# Nanobody design against an LprI-like domain

The target is the lysozyme inhibitor LprI-like N-terminal domain-containing protein from Enterobacterales.

Target sequence: MRRILAVILLYSSFSHSADICHNITTSDQVASCSESKKDLADEYLNKQYSALLSKVNSAYMNDEFLKQEFVKNIKVAQRDWIKFRDSNCQLYSFQIDNKSPAYQTTFNECVAKMSEARGKELAELSGNI

Starting nanobody (binder), numbered sequentially along the chain: QVQLQESGGGLVQAGGSLRLSCAASGSISSIVQAGWYRQAPGKQRELVAAIYSDGSTSYANSVKGRFTISRDNAANTVYLQMNSLKPEDTAVYYCNVDPLPRVSGDDDYWGQGTQVTVSS

Predicted structure:
């Protein structure tokens, strides 16, 4: 009769900057987390957009005219989508005082969600070329 | 906001070389494409060369093997090396930089152009 108590040391495997969304208890931490989510989603979207243009360059190497048309159309679509995203996220934030921190938090979380979804759409397009 | 300044244009005899430079006022490390366009009098503006974010390039058929596009991110500069120049290369050359669009209203950047004249 003797119970061996194993003390389990919890090892945090998280060693990355995205941890600012962990254990939020202040309004400053909420704002920082929302901005971090937007920045990560923007990075993902930017990666997928760049990869799509590079994919078109390689896939259309033998037809410079059709390549230029496709690249132009992708650029137009992305700029139109950014305009839509920003207008749409203003709708979600409309009822919040635009000078309050909650306005910016709500706007950033909307942008992050839409930008992540758009990045997946661009990845699908790239995969079909 | 990025501003572009072209340089290196001028008058050159056929068979000669020029190097165009496009200096950016800010970082070009976050662009998806940079390119050189040209427009001769009475003609449509045409793409001459492009460089993509992965370093791959494309060229108009009329300049393949004679022109080379490159960039130097540390210098914030895009280059066009033009060799074996012909009179038909005479045009105003424009630098274009297409950044990653981040907000509504973002657009690509254009230089004001530099004249290249190739005499026979």
């Amino acid at each position: 009769m003797r119970r061996i108590l194993a003390v389990i040391l919890l090892y945090s495997s998280f060693s990355h900057s995205a941890d600012i969304c962990h254990n939020i208890t202040t309004s400053d931490q909420v704002a920082s987390c929302s901005e971090s989510k937007k920045d990560l989603a923007d990075e993902y979207l930017n990666k997928q957009y760049s990869a799509l243009l590079s994919k078109v360059n390689s896939a259309y190497m033998n037809d410079e005219f059709l390549k230029q048309e496709f690249v132009k159309n992708i650029k137009v679509a992305q700029r139109d989508w950014i305009k839509f995203r920003d207008s749409n996220c203003q709708l979600y934030s409309f009822q919040i005082d635009n000078k309050s921190p909650a306005y910016q938090t709500t706007f950033n979380e909307c942008v992050a969600k839409m930008s992540e979804a758009r990045g997946k759409e661009l990845a699908e397009l790239s995969g079909n070329i | 906001q990025v501003q572009l300044q072209e340089s290196g244009g001028g008058l050159v005899q056929a068979g000669g070389s020029l190097r165009l430079s496009c200096a950016a006022s800010g970082s070009i490390s976050s662009i998806v494409q940079a390119g050189w366009y040209r427009q001769a009098p009475g003609k449509q503006r045409e793409l001459v060369a492009a460089i993509y974010s992965d370093g791959s390039t494309s060229y108009a058929n009329s300049v393949k093997g004679r022109f080379t596009i490159s960039r130097d991110n540390a210098a914030n500069t895009v280059y066009l090396q033009m060799n074996s120049l012909k009179p038909e290369d005479t045009a105003v050359y424009y630098c274009n930089v297409d950044p990653l669009p981040r907000v509504s209203g973002d657009d690509d950047y254009w230089g004001q152009g530099t004249q290249v004249t190739v005499s026979s």

All structures and mutation effects here come from computation rather than experiment.

## The three CDR loops

Problem: True or false: the binder's S53T variant is predicted to bind less tightly than the baseline, the best design so far.

Solution: True. In CDR2, S53 grazes target S50 and S54, while threonine grazes only S50. Elsewhere, binder S58 hydrogen-bonds to target E64 and binder D108 pairs with target K75, but binder S104 loses target D86. The branched side chain may shift how the loops sit.

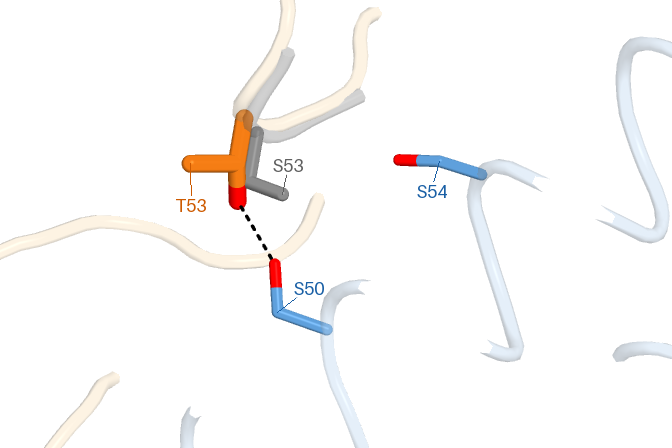
S53T near target S50 and S54, with the old side chain gray, the new one orange and target residues blue. Here and below, any dashes link polar atoms that lie close in one sampled model; the text follows the consensus of the predictions, so the two can differ.

Problem: Could D106Y weaken the interaction?

Solution: Yes, it is predicted to. This CDR3 position keeps its backbone hydrogen bond to target R79, and tyrosine adds packing against I82 and K83 and a hydrogen bond to D86. However, binder S104 lets go of D86, and removing a negative charge near basic residues may also cost something.

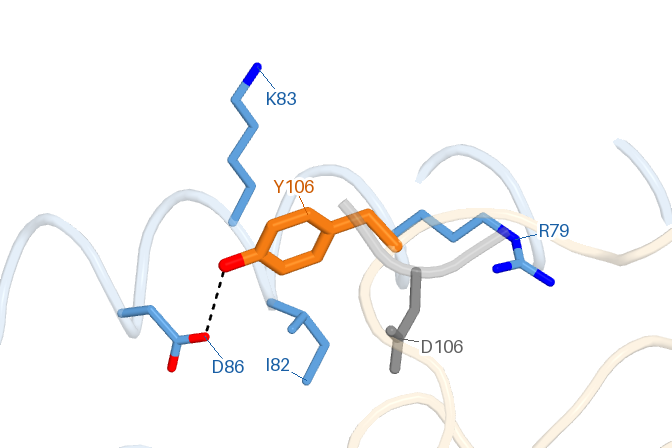
D106Y with target R79, I82, K83 and D86.

Problem: How would V32Y change the interaction?

Solution: It is predicted to weaken it greatly. Valine in CDR1 nestles against target Y49, S50 and L53. With tyrosine, no reliable bound arrangement emerges, probably because the ring is too large for the space.

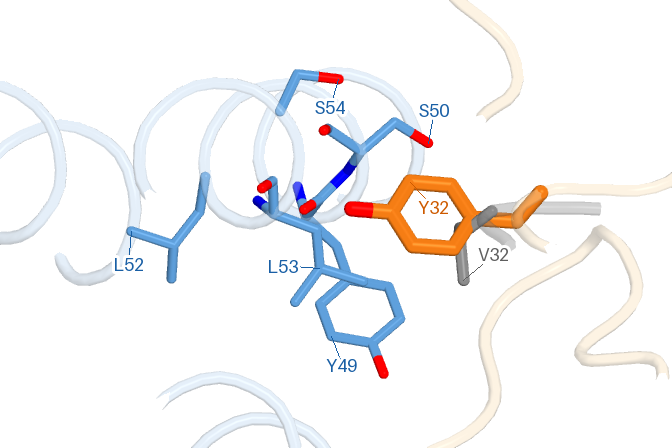
V32Y overlaid on the baseline pose, with target Y49, S50, L52, L53 and S54.

Problem: If I introduce S53G/D98M, does binding go down?

Solution: Yes, predicted binding drops. Glycine gives up serine's faint CDR2 contacts. In CDR3, methionine still lies against target K75 but cannot make aspartate's salt bridges to K75 and R79. Binder Q33 also loses its hydrogen bond to K75, though binder D108 gains a salt bridge there. The lost charge is a plausible cause, but the mutations are not separated.

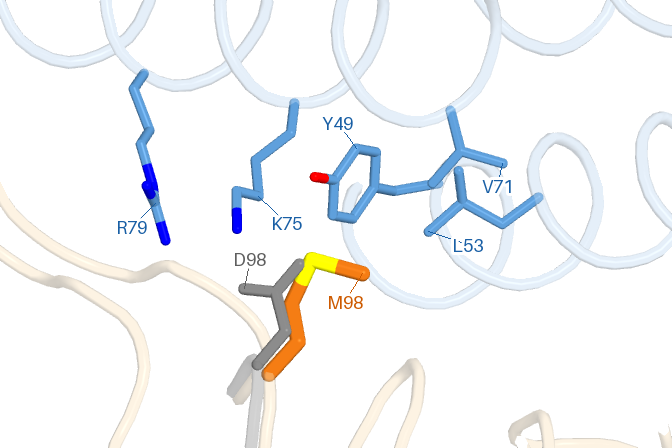
D98M with target Y49, L53, V71, K75 and R79.

Problem: Up, down or flat: how does P101G affect binding?

Solution: Down, in the prediction. The CDR3 proline rests on target Y49 and I82, whereas glycine makes no lasting contact. Binder S104 loses target D86, although binder S58 gains a hydrogen bond to target E64. Proline probably supplies both nonpolar surface and loop stiffness.

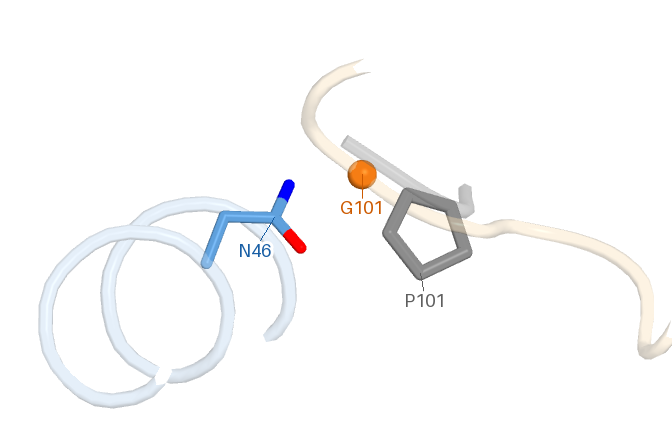
P101G near target N46, with the old binder overlaid on the new pose.

Problem: True or false: the S58G variant is predicted to bind less tightly than the baseline.

Solution: True. This CDR2 serine only brushes target N57, E64 and K67, and glycine still brushes N57 and K67. So small a contact change does not explain the loss; added backbone flexibility might.

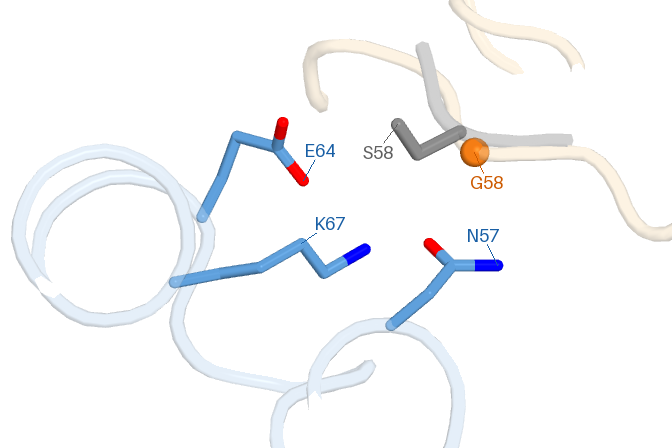
S58G with target N57, E64 and K67.

## CDR3 from position 98 to 103

Problem: Could D98P weaken the interaction?

Solution: Yes, it likely weakens it severely. Aspartate lies against target K75 and forms salt bridges with K75 and R79, while the proline variant has no dependable placement on the target. Proline removes the charge and restricts the backbone, and either could matter.

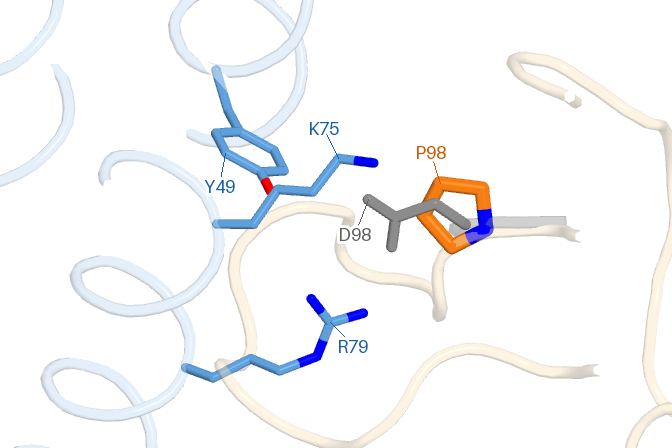
D98P overlaid on the baseline pose, with target Y49, K75 and R79.

Problem: How would L100P change the interaction?

Solution: It is expected to strengthen it. Like leucine, proline sits against target N46 and Y49, and the neighboring binder P101 now also reaches target Q78 and R79. Consecutive prolines may hold CDR3 in a shape that fits these helices. L100P joins the baseline.

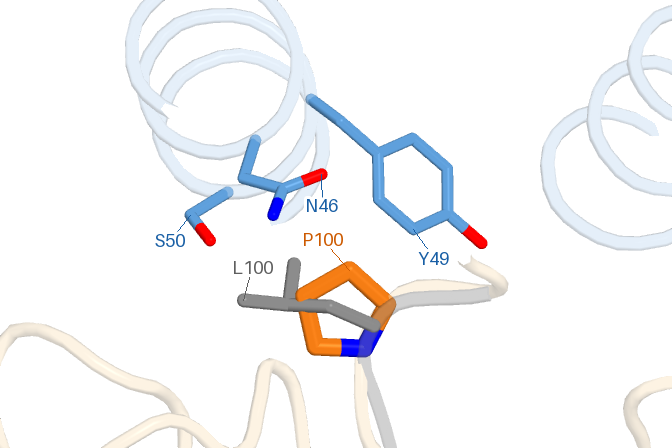
L100P with target N46, Y49 and S50.

Problem: If I add V103S, does binding go down?

Solution: No, predicted binding holds about steady. Valine and serine both merely skim target I82, R85 and D86, so this side chain seems to contribute little. The baseline keeps valine.

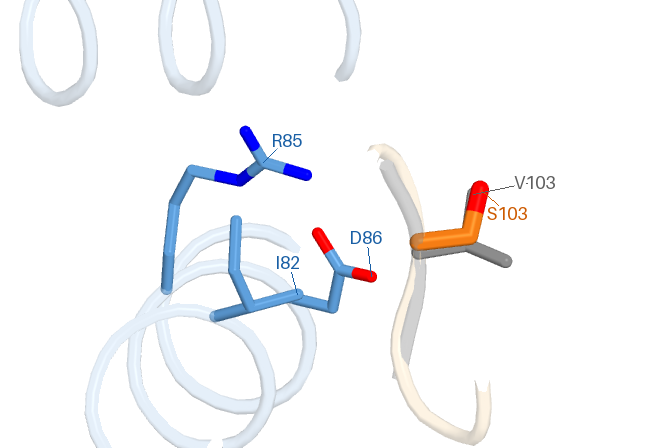
V103S with target I82, R85 and D86.

## Contacts around target L53 and K75

Problem: Up, down or flat: how does S58V/D98E affect binding?

Solution: Sharply down, by prediction. Binder position 58 moves from target K67 to target N57 and S58. The longer glutamate keeps the salt bridge to target K75 but loses the one to R79. The whole binder shifts: its framework L47 trades target Q68 for N57, its V32 leaves target L53, and its Q33 leaves target K75. New contacts with target S50 and S54 evidently do not compensate. Either mutation could drive the shift.

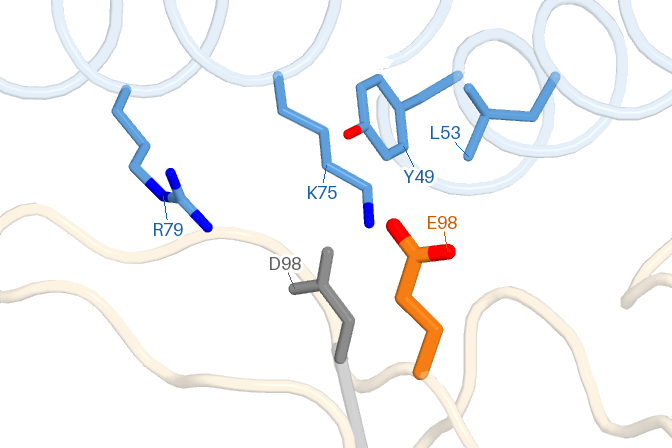
D98E with target Y49, L53, K75 and R79.

Problem: True or false: the Y52A/S104L variant is predicted to bind less tightly than the baseline.

Solution: True, and by a wide margin. In the baseline, CDR2's Y52 covers target L53 and N57, while CDR3's S104 touches target D86 and makes a backbone hydrogen bond to it. The variant finds no convincing pose. Losing the ring, placing a greasy leucine beside an acid, or both could be responsible.

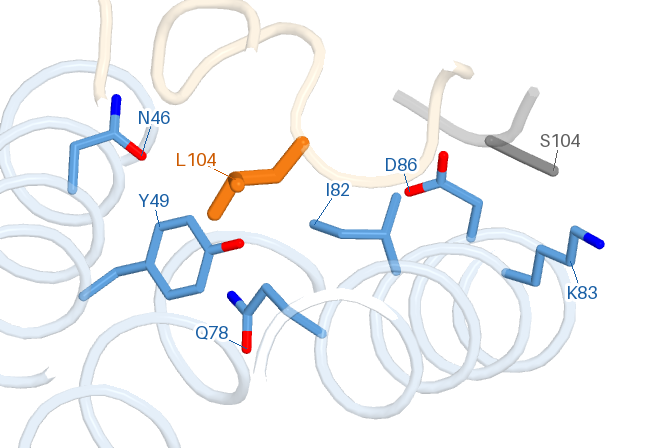
S104L overlaid on the baseline pose, with target N46, Y49, Q78, I82, K83 and D86.

Problem: Could V32A/D108E weaken the interaction?

Solution: Unlikely; it is predicted to strengthen it. Alanine keeps valine's contacts with target Y49 and S50 but releases L53. In CDR3, D108 only grazes target R79, whereas the longer glutamate lies along K75 and forms a salt bridge with it. Binder D98 gives up its own K75 bridge and gains packing and a hydrogen bond with target Y49, while binder Y52 adds target S54.

A smaller residue at 32 may let the binder settle closer as the longer acid reaches the lysine, but neither mutation is tested alone. Both join L100P in the baseline.

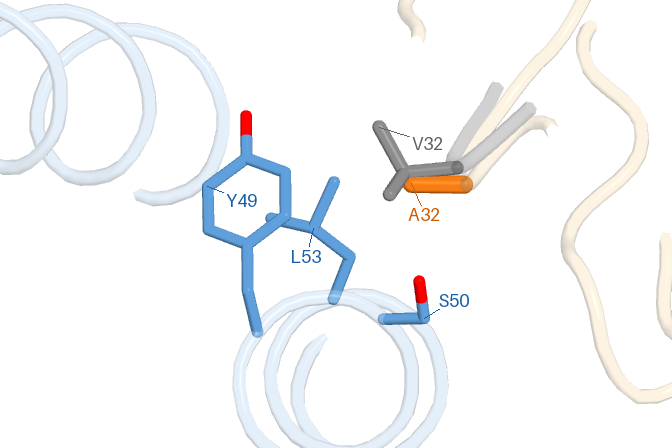
V32A with target Y49, S50 and L53.

Problem: How would Q33I/S104G change the interaction?

Solution: It would likely weaken it. In CDR1, isoleucine trades glutamine's hydrogen bond to target K75 for packing on L53. Glycine loses serine's hold on target D86, only brushing it and I82. Binder S30 and P101 gain contacts around target N46, but binder Y52, S53 and D54 all lose target S54. The lost polar contacts may outweigh the new packing, though each mutation's share is unknown.

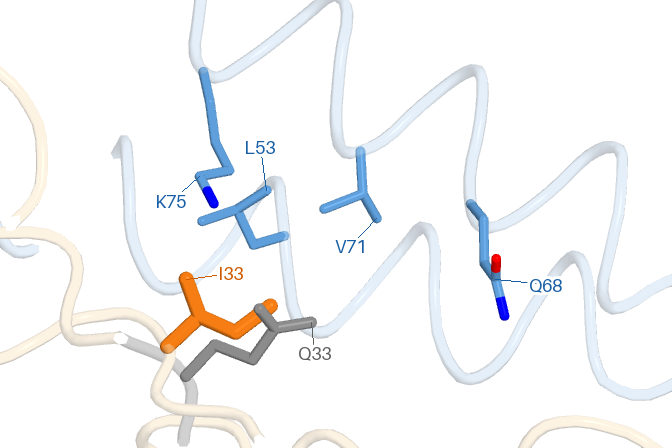
Q33I with target L53, Q68, V71 and K75.

Problem: If I introduce Y52L/R102Q, does binding go down?

Solution: Yes, predicted binding falls steeply. Leucine touches the same target L53, S54 and N57 as tyrosine. Glutamine keeps CDR3's backbone hydrogen bond to target R85 and adds contact with D42. Binder S58 gains hydrogen bonds to target E64 and K67, but binder Q33 loses target K75, and binder S53 and D54 lose target S54. These exchanges hardly explain so large a drop. The broad ring may help seat CDR2, but losing arginine could matter too.

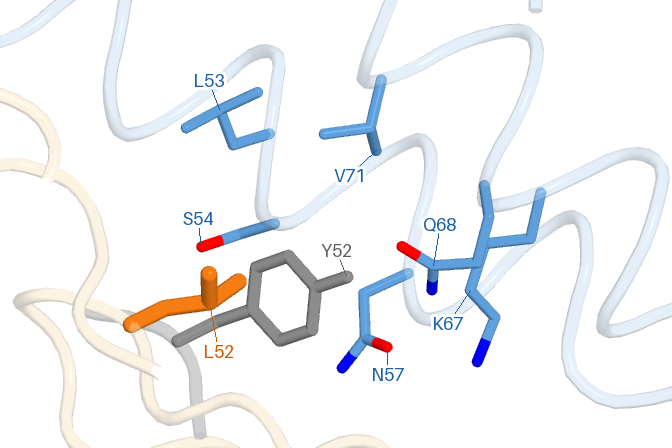
Y52L with target L53, S54, N57, K67, Q68 and V71.

## Binder positions 103 and 53

Problem: Up, down or flat: how does V103S affect binding on the current baseline?

Solution: Roughly flat, as modelled. Either side chain makes only glancing contact with target I82, R85 and D86. Binder S104 gains contact with target K83 while binder P99 loses a backbone hydrogen bond to target R79, perhaps an even trade. Valine stays.

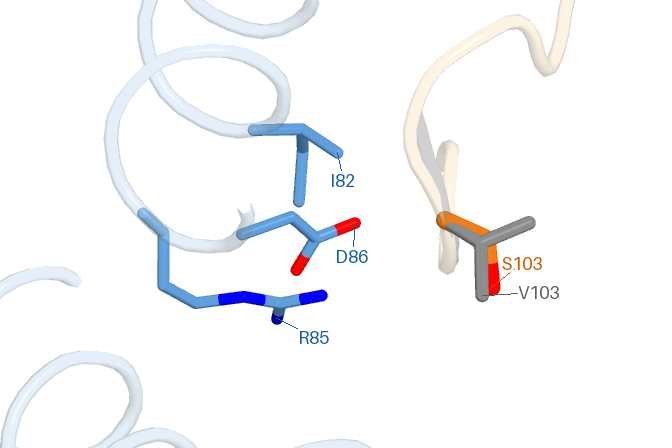
V103S with target I82, R85 and D86.

Problem: True or false: the S53A/V103S variant is predicted to bind less tightly than the baseline.

Solution: False; predicted binding is roughly equal. Binder S53 hydrogen-bonds to target S54 in this baseline, while alanine only skims S50 and S54. Position 103 stays marginal to the interface. Neither mutation is kept.

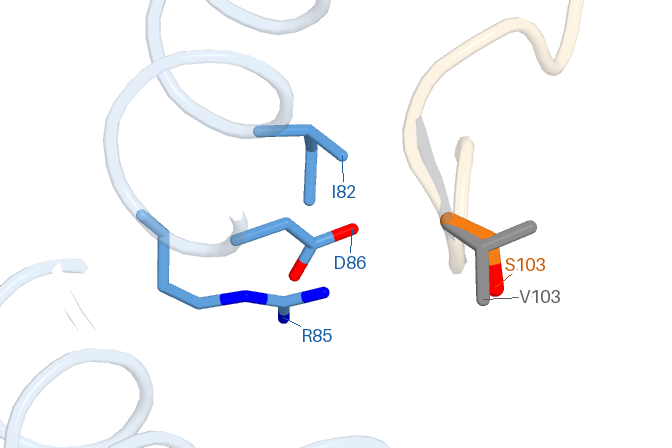
V103S with target I82, R85 and D86.

Problem: Could S53A alone weaken the interaction?

Solution: Unlikely; predicted binding stays similar. The hydrogen bond to target S54 again gives way to light contact with S50 and S54. That bond seems dispensable, perhaps because water can satisfy the same hydroxyls. The baseline keeps serine.

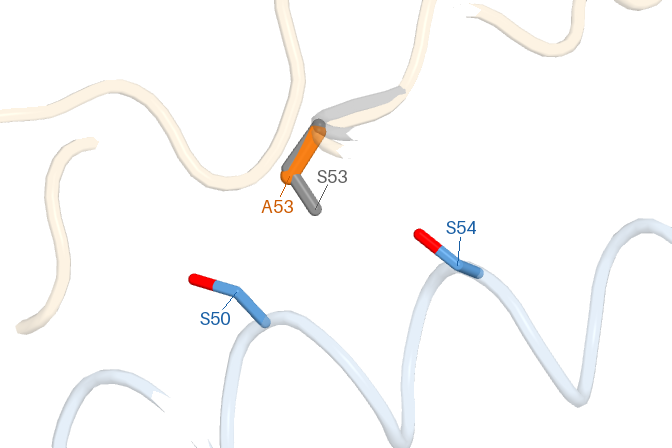
S53A with target S50 and S54.

## The whole interface

The best design is V32A/L100P/D108E. It is predicted to bind far better than the starting nanobody, with a confidently modelled interface.

Final sequence: QVQLQESGGGLVQAGGSLRLSCAASGSISSIAQAGWYRQAPGKQRELVAAIYSDGSTSYANSVKGRFTISRDNAANTVYLQMNSLKPEDTAVYYCNVDPPPRVSGDDEYWGQGTQVTVSS

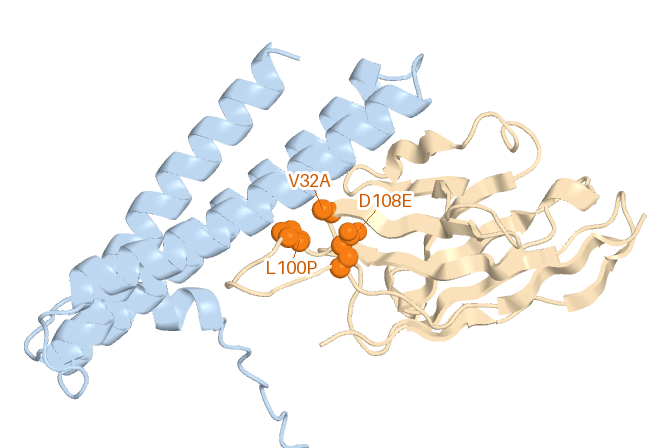
The final complex, with the target pale blue, the binder pale orange and side chains that differ from the start as orange spheres.

The predictions favor compact side chains against the helix bearing target Y49: alanine at binder position 32 and prolines at 100 and 101, with P101 extending to target Q78, R79 and I82. Further along, they favor keeping binder Y52 over target L53, S54 and N57, and serine at binder 58 beside target K67.

The target's basic K75 and R79 appear to want acids of suitable reach. Binder D98 and D107 pair with R79, while binder E108 pairs with K75 and Q33 hydrogen-bonds to it. Backbone hydrogen bonds from binder P99, R102, S104 and D106 fasten CDR3 to target R79, R85 and D86. Binder position 103 tolerates valine or serine, and 53 tolerates serine or alanine.

The predictions disfavor tyrosine at binder 32 or 106, threonine at 53, glycine at 58 or 101, and proline at 98. Every variant that replaces binder Q33, Y52, R102 or S104, or puts methionine or glutamate at 98, also fares worse, although each carries a second mutation that could be the cause.